The target is the SpoVG protein from Sporolituus thermophilus DSM 23256.

Target sequence: MMKITSVMFKKANRQQEKLPGVIAIANIEIENAIVIRDVLFGKYPDDSNKYFLRFPRRKSQIGFYLVAYCISKEIHEQVIAQVIEAWQRIDTNEFEQEGKTVVEIV

Starting binder, a nanobody numbered sequentially along its chain: QVQLQESGGGLVQPGGSLRLSCAASGRSFGRQAVGWFRQAPGKGREFVASISGIDDSTDYTDSVKGRFTISRDNAKNTMYLQMNNLKPEDTATYYCARSAFSIPMRDEDDYLHWGQGTQVTVSS

Predicted structure:
Amino acid sequence: MMKITSVMFKKANRQQEKLPGVIAIANIEIENAIVIRDVLFGKYPDDSNKYFLRFPRRKSQIGFYLVAYCISKEIHEQVIAQVIEAWQRIDTNEFEQEGKTVVEIV
Amino acid sequence: QVQLQESGGGLVQPGGSLRLSCAASGRSFGRQAVGWFRQAPGKGREFVASISGIDDSTDYTDSVKGRFTISRDNAKNTMYLQMNNLKPEDTATYYCARSAFSIPMRDEDDYLHWGQGTQVTVSS
């Protein structure tokens, strides 16, 4: 199981808030070794109430490509489950007042 | 909630040394990286040094390599910056900060908790 060791949640900027369902930006630390920045974290606005992650993309001449991504559905589900758990444990006051907060996953 | 307090700043002649301390209270540094930033008058705050929370790995901005040494003592919940061979360009307010992450980070956006700062003045 791939272990997320820390998640920093930041409030989305105005352009990111235009995307349906975005709750926050997640910067995810993996295995005390790798940080993936600018992962969109959100919840579909439909009746499913399902959370999603959208991994960072870079613009090319023809469109966008992912600069980081999970190579399987199983890995994606492991990552999102840990991010959801971290989100449920945030200091809500710190997030609202400072615009960012961190959850350490031990 | 963690509170950070810097100490050890002051006035020193070029070539001199100072040792800055950053004490954490409320909560320990934990496994988070900790670092030093500095801000000269009229300038933005810039990265100086950072040290990992889980091993001894460090990162330094180029202008201080070989002159500054960052260290931490988790038992005392304190971080240090030994500054040797100080130059007038090192004059700034120095801030300690606690990172969201365990590895050294240079971007101040990756630090959530900040001290109030301590003044270092290097003057001939």

Every structure and outcome described here comes from a model's prediction rather than an experiment.

What happens to binding when the starting nanobody, which serves as the first reference, carries D to W at position 109?

Prediction: Binding probably deteriorates sharply. In the reference, D109 in CDR3 forms a salt bridge with the target's K100 and also hydrogen-bonds to it through the backbone. The variant has no reliable modelled pose. Replacing a small acid with a bulky, neutral ring plausibly costs both charge pairing and fit, and the substitution is dropped.

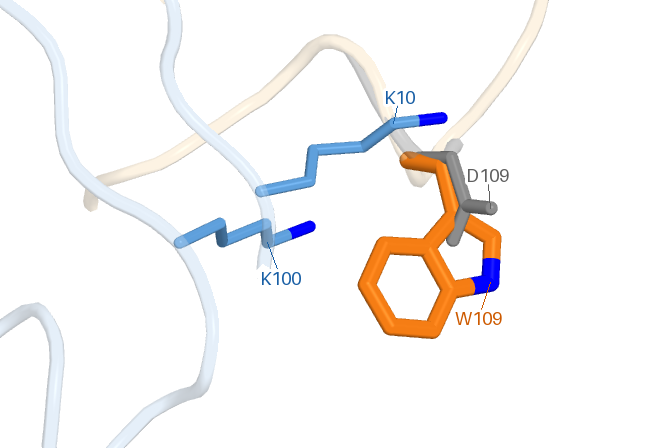
D to W at position 109 near target K10 and K100, with the old side chain in gray, the new one in orange and target residues in blue. Throughout, dashed lines are the polar contacts of just the one model drawn; a bond that most other predictions lack is treated as absent in the text.

Should the combination of R to Y at position 98 and F to L at position 101 be avoided?

Prediction: Yes, expected binding drops steeply. Both positions lie in CDR3, where R98 pairs with the target's E104 and F101 rests against the target's M8, N27, E29 and V35. The variant gives up a positive charge and a broad aromatic surface, and cannot be placed with confidence. This comparison does not separate the two effects.

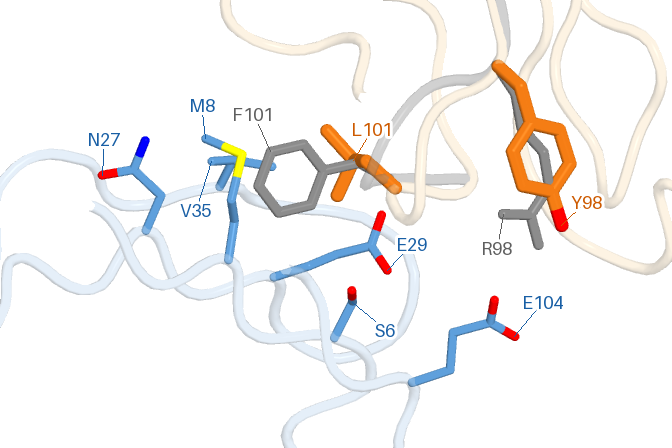
R to Y at position 98 and F to L at position 101, overlaid on the reference pose beside target M8, N27, E29, V35 and E104.

What is the expected outcome of D to S at position 107, relative to the reference?

Prediction: Likely comparable. This CDR3 residue only grazes the target's R37, whether it is aspartate or serine, so its charge seems to contribute little. The reference keeps D107.

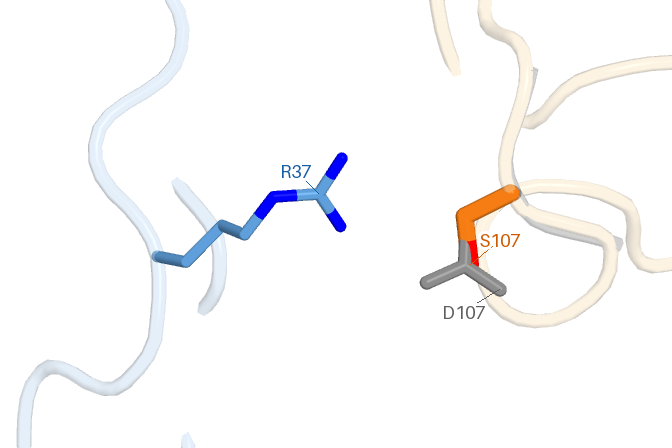
D to S at position 107, with target R37.

True or false: Q to R at position 32 would favor binding.

Prediction: False; modelled binding is essentially unaffected. In CDR1, Q32 lies against the target's E104, and arginine turns that contact into a salt bridge. Binder I103 also gains contact with target A33. However, binder R98 loses its own salt bridge to E104, and binder H113 loses its hydrogen bond to target E94. The gains and losses appear to cancel, and the reference stands.

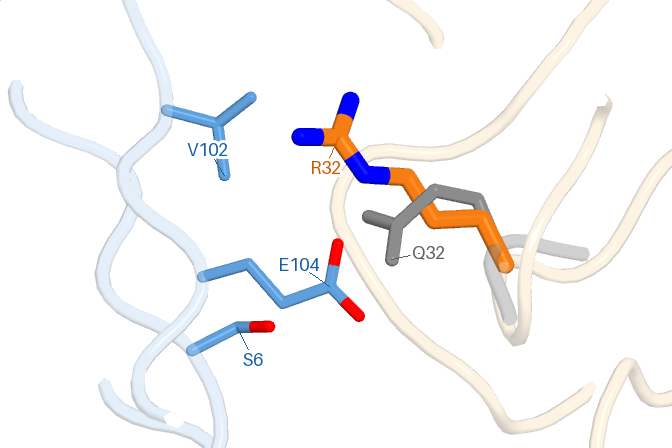
Q to R at position 32, with target S6, V102 and E104.

What would you expect from R to Y at position 31 together with F to V at position 101?

Prediction: Expect much weaker binding. R31 in CDR1 forms a salt bridge with target E29 and hydrogen bonds with target N32 and the backbone of target T5. Tyrosine cannot supply that charge, and valine is probably too small to cover the target patch beneath binder F101. No dependable pose emerges, and either substitution could be responsible. Neither is kept.

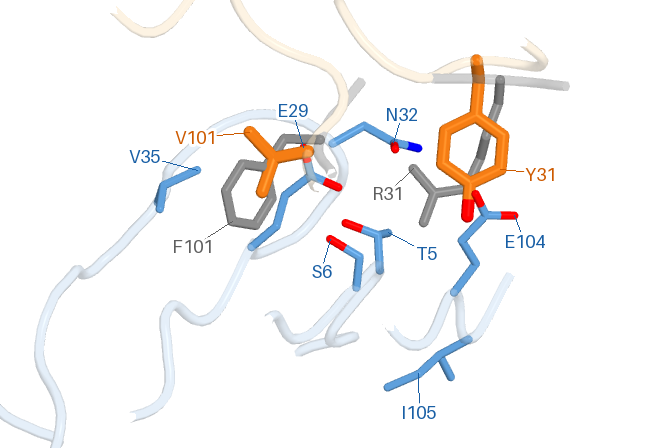
R to Y at position 31 and F to V at position 101, with target residues including T5, E29, N32 and V35.

If we swap in D to P at position 56, does the binder hold onto the target any differently?

Prediction: Not really; the computed outcome is about the same. Neither residue makes lasting contact with the target from this CDR2 position, and the loop appears to tolerate proline's restricted backbone. The reference keeps D56.

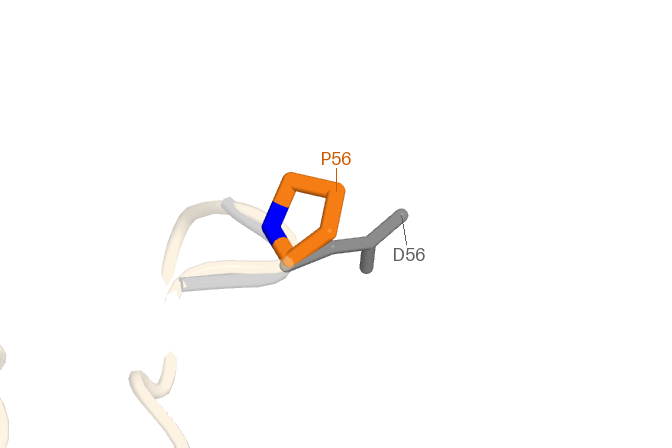
D to P at position 56, with no target residue near enough to draw.

How does binding respond when the binder carries Y to Q at position 111?

Prediction: Binding probably deteriorates. Y111 in CDR3 hydrogen-bonds to target K100 through its backbone, which glutamine could do in principle, yet the variant has no trustworthy pose. That contact does not explain the decline. The aromatic ring may help hold the loop in shape, and it stays in the reference.

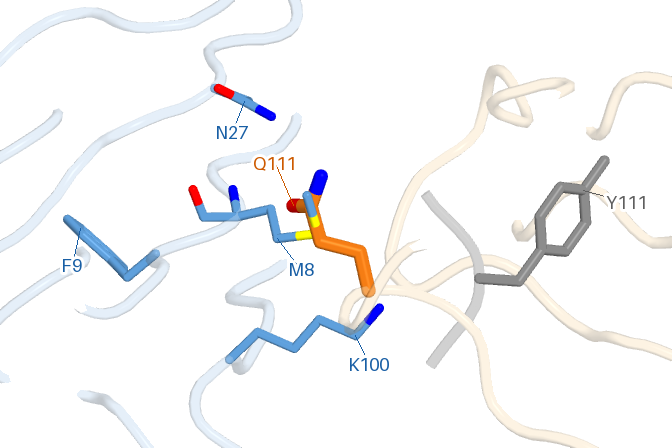
Y to Q at position 111, overlaid on the reference pose beside target M8, F9, N27 and K100.

Should Q to L at position 32 be avoided?

Prediction: No, it boosts predicted binding. Leucine lies against target E104, as glutamine did, and binder I103 gains contact with target A33. Glutamate has a nonpolar stretch below its charged tip, which may suit a hydrophobic neighbor. The I103 contact alone is an unlikely explanation, since it also appeared with arginine at position 32. The L32 variant becomes the reference.

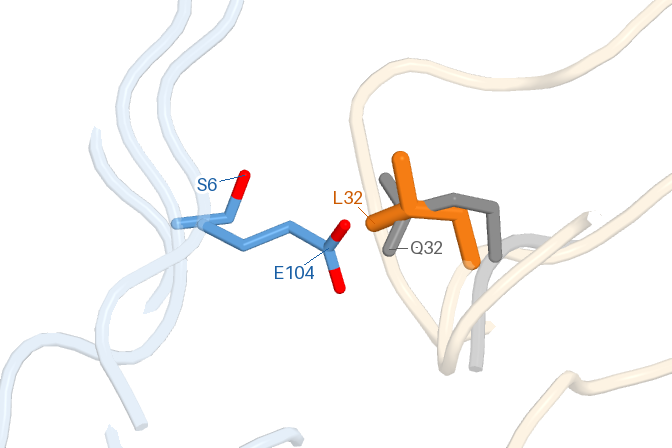
Q to L at position 32, with target S6 and E104.

How is Y to R at position 111 expected to compare with the reference?

Prediction: Likely much impaired. The backbone hydrogen bond from binder Y111 to target K100 gives way to a complex with no reliable pose. A flexible, charged side chain may be a poor replacement for a ring that supports CDR3, although the contacts cannot establish this. Y111 is retained.

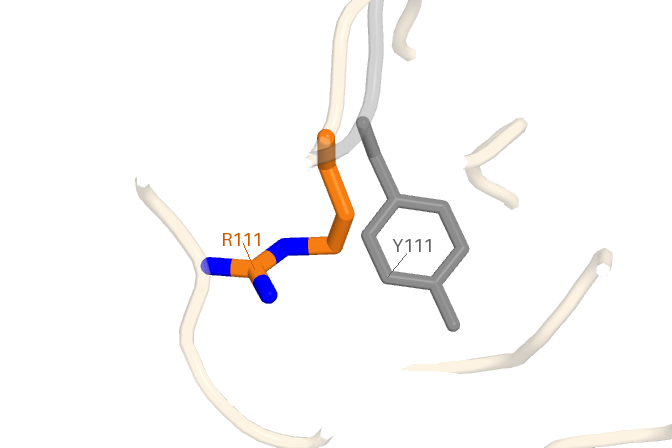
Y to R at position 111, with no target residue within drawing range.

True or false: relative to the reference, L to N at position 32 would favor binding.

Prediction: False; it would strongly disfavor binding in the model. Asparagine replaces leucine's packing against target E104 with a hydrogen bond to the same residue. Polar groups must shed water to pair up, so the new bond may not repay the lost nonpolar contact. L32 stays.

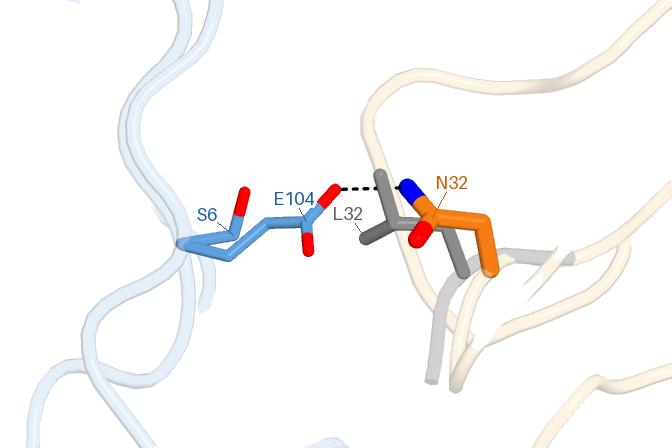
L to N at position 32, with target S6 and E104.

What would you expect if Y to L at position 111 were applied to the binder?

Prediction: Expect far weaker binding. Leucine preserves the backbone hydrogen bond to target K100, but binder F101 and L112 both lose contact with target M8, and binder I103 leaves target A33. New polar links, including a salt bridge from binder D107 to target R37, do not make up for this. Along with the glutamine and arginine results, this suggests that tyrosine positions its CDR3 neighbors, so it remains in place.

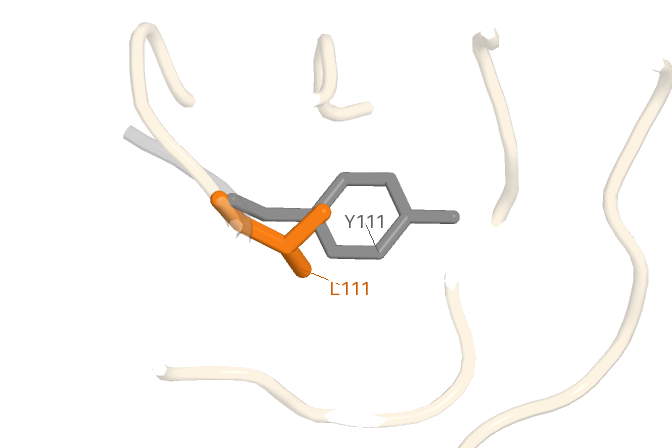
Y to L at position 111, with no target residue close enough to appear.

With S to T at position 102, does the binder grip the target any differently?

Prediction: Yes, it is expected to hold on better. Binder S102 in CDR3 hydrogen-bonds to target E29 and N32, with a further backbone bond to E29. Threonine keeps these bonds and adds packing against E29, presumably through its extra methyl group. Binder I103 gains a backbone hydrogen bond to E29, while binder R31 loses its bond to target N32. The reference now carries L32 and T102.

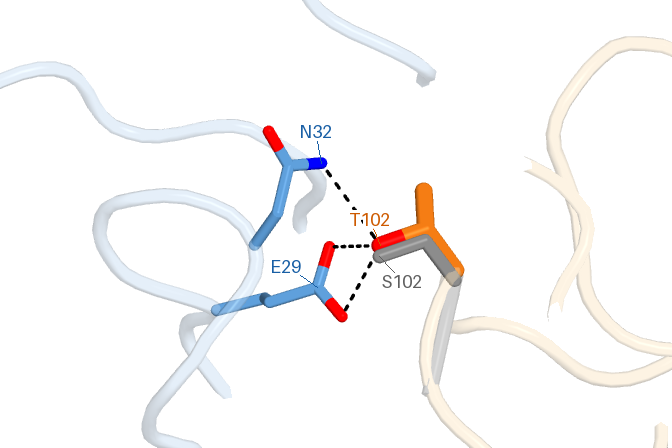
S to T at position 102, with target E29 and N32.

What happens to binding when the binder carries F to L at position 101 on its own?

Prediction: Binding probably deteriorates greatly. F101 covers target M8, N27, E29 and V35, all on strands, and with leucine no convincing pose is found. Hydrophobic character alone seems insufficient; the patch likely needs the breadth of a flat ring. Losing F101 could therefore account for the earlier paired results too, without clearing the other substitutions in those pairs. F101 stays.

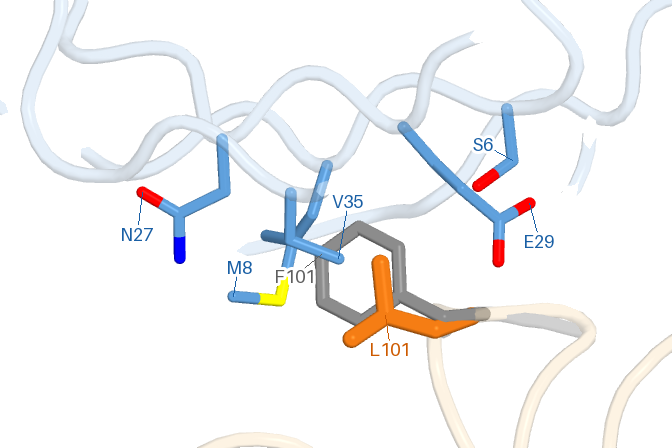
F to L at position 101, with target S6, M8, N27, E29 and V35.

Should L to E at position 32 be avoided?

Prediction: Yes, computed binding drops heavily. In the current reference, binder L32 nestles against target V102 and E104. Glutamate instead puts a negative charge beside E104, and repulsion is a likely cause of the decline. Despite some new contacts elsewhere, binder R31 and I103 lose their backbone bonds to target E104 and E29, respectively. The reference is unchanged.

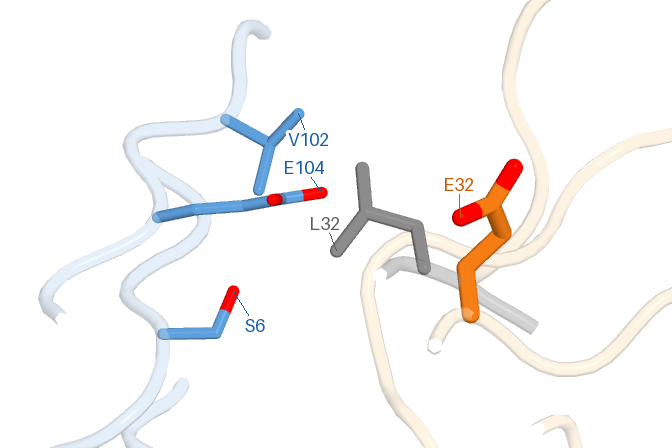
L to E at position 32, with target S6, V102 and E104.

What is the expected outcome of T to V at position 102, relative to the reference?

Prediction: Likely severely impaired. Valine has nearly threonine's shape but no hydroxyl. It keeps the packing and backbone bond to target E29 while losing the side-chain hydrogen bonds to target E29 and N32. Binder I103 also loses its contacts with target E29 and A33. Since serine and threonine both make the missing bonds, the hydroxyl looks central here, and T102 is kept.

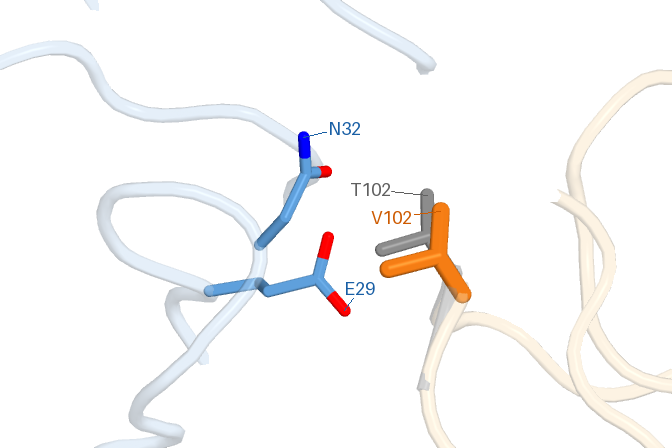
T to V at position 102, with target E29 and N32.

True or false: D to R at position 110 would favor binding.

Prediction: False; it is predicted to disfavor binding strongly. D110 in CDR3 forms a salt bridge with R37 on a target loop. Arginine still touches R37 but brings two positive charges together. Binder D109 and Y111 also lose their backbone bonds to target K100, suggesting that repulsion displaces this part of CDR3. D110 remains.

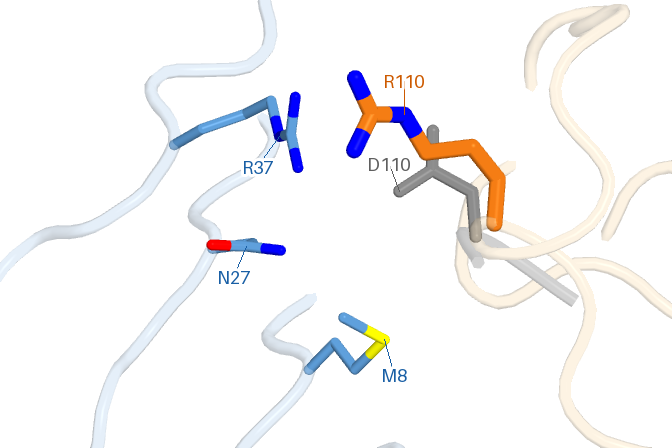
D to R at position 110, with target M8, N27 and R37.

What would you expect from D to W at position 110?

Prediction: Expect weaker binding, though the loss is smaller than with arginine. Tryptophan spreads over target M8, N27 and R37, but the salt bridge disappears, as does the backbone bond from binder Y111 to target K100. Added surface apparently cannot replace the complementary charge, so the reference keeps its aspartate.

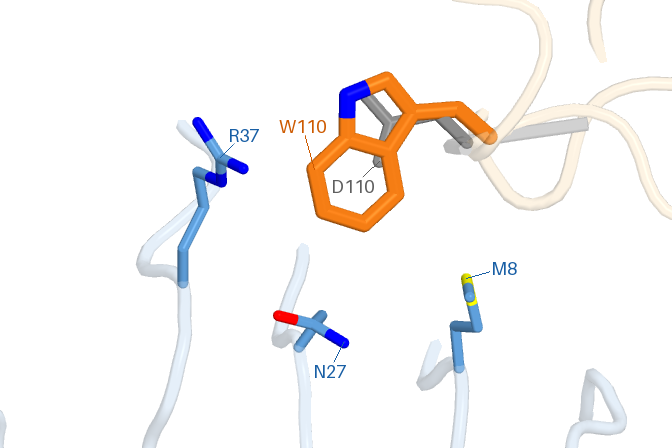
D to W at position 110, with target M8, N27 and R37.

If we swap in G to L at position 30 and T to Q at position 102, does the binder's hold change?

Prediction: Yes, it loses much of its modelled hold. G30 in CDR1 only brushes target E104, and leucine makes no persistent contact, while neighboring R31 loses its backbone bond to E104. Binder Q102 keeps the packing and backbone bond to target E29 but lacks threonine's side-chain bonds to target E29 and N32. That loss resembles the valine result, although replacing a flexible glycine may also contribute. Both substitutions are dropped.

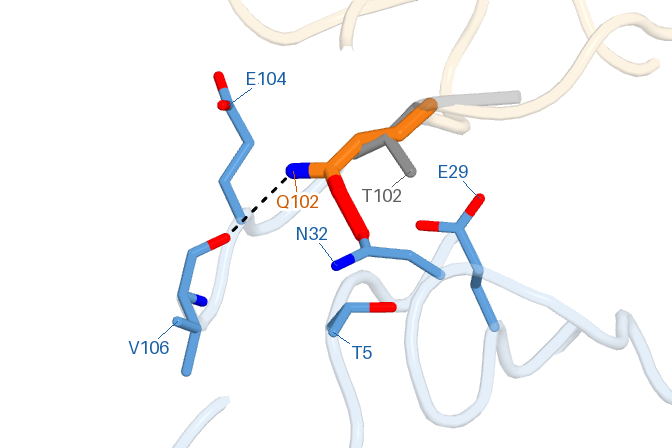
T to Q at position 102, with target residues including E29 and N32.

What happens to binding when the binder carries I to V at position 54 and L to V at position 112?

Prediction: Binding probably improves. In CDR2, V54 touches target N32 just as I54 did. In CDR3, L112 lies against target M8, K100, T101 and V102, whereas V112 retains only the contact with V102. The contacts do not explain the gain, and neither substitution can be credited individually. Both are carried forward.

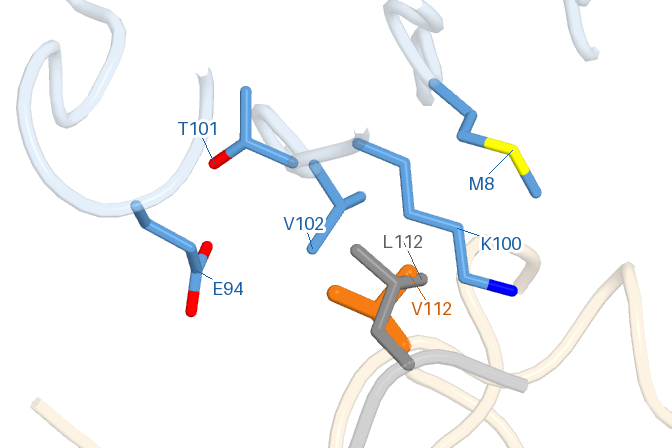
L to V at position 112, with target M8, E94, K100, T101 and V102.

This variant is the best overall, with a confidently modelled interface and much better predicted binding than the starting nanobody. It combines Q to L at position 32, I to V at position 54, S to T at position 102 and L to V at position 112.

Final binder sequence: QVQLQESGGGLVQPGGSLRLSCAASGRSFGRLAVGWFRQAPGKGREFVASISGVDDSTDYTDSVKGRFTISRDNAKNTMYLQMNNLKPEDTATYYCARSAFTIPMRDEDDYVHWGQGTQVTVSS

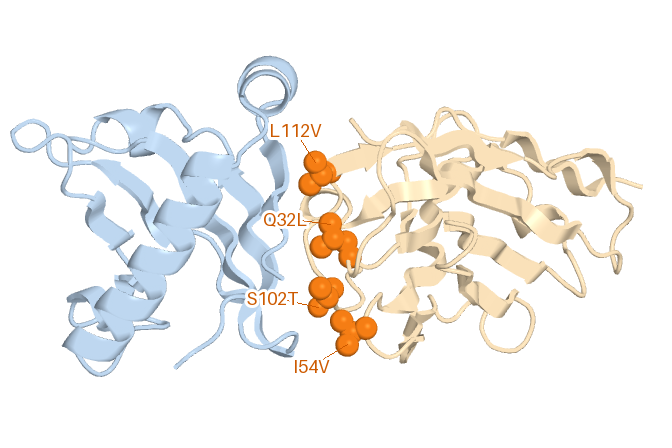
The final complex, with the target in pale blue, the binder in pale orange and side chains that differ from the start as orange spheres.

The predictions favor a binder whose CDR3 carries most of the interface, largely against the target's strands. They favor phenylalanine at binder position 101 over target M8, N27, E29 and V35, and a small hydroxyl-bearing residue at binder position 102, preferably threonine, to bond with target E29 and N32. On either side, binder A100 and I103 supply packing and backbone bonds to target S6 and E29, respectively.

Further along CDR3, the predictions favor aspartate at position 110 opposite target R37, along with D109 and Y111, whose backbones bond to target K100. In CDR1, hydrophobic leucine is the preferred residue among those tried at position 32, against target V102 and E104. Valines at binder positions 54 and 112 are favored as a pair, while positions 56 and 107 each tolerate the substitution tried.

The changes to avoid, by the same predictions, are placing like charges beside target E104 or R37, putting asparagine at binder position 32 or tryptophan at 109 or 110, removing the hydroxyl at 102, and giving up the aromatic rings at 101 or 111.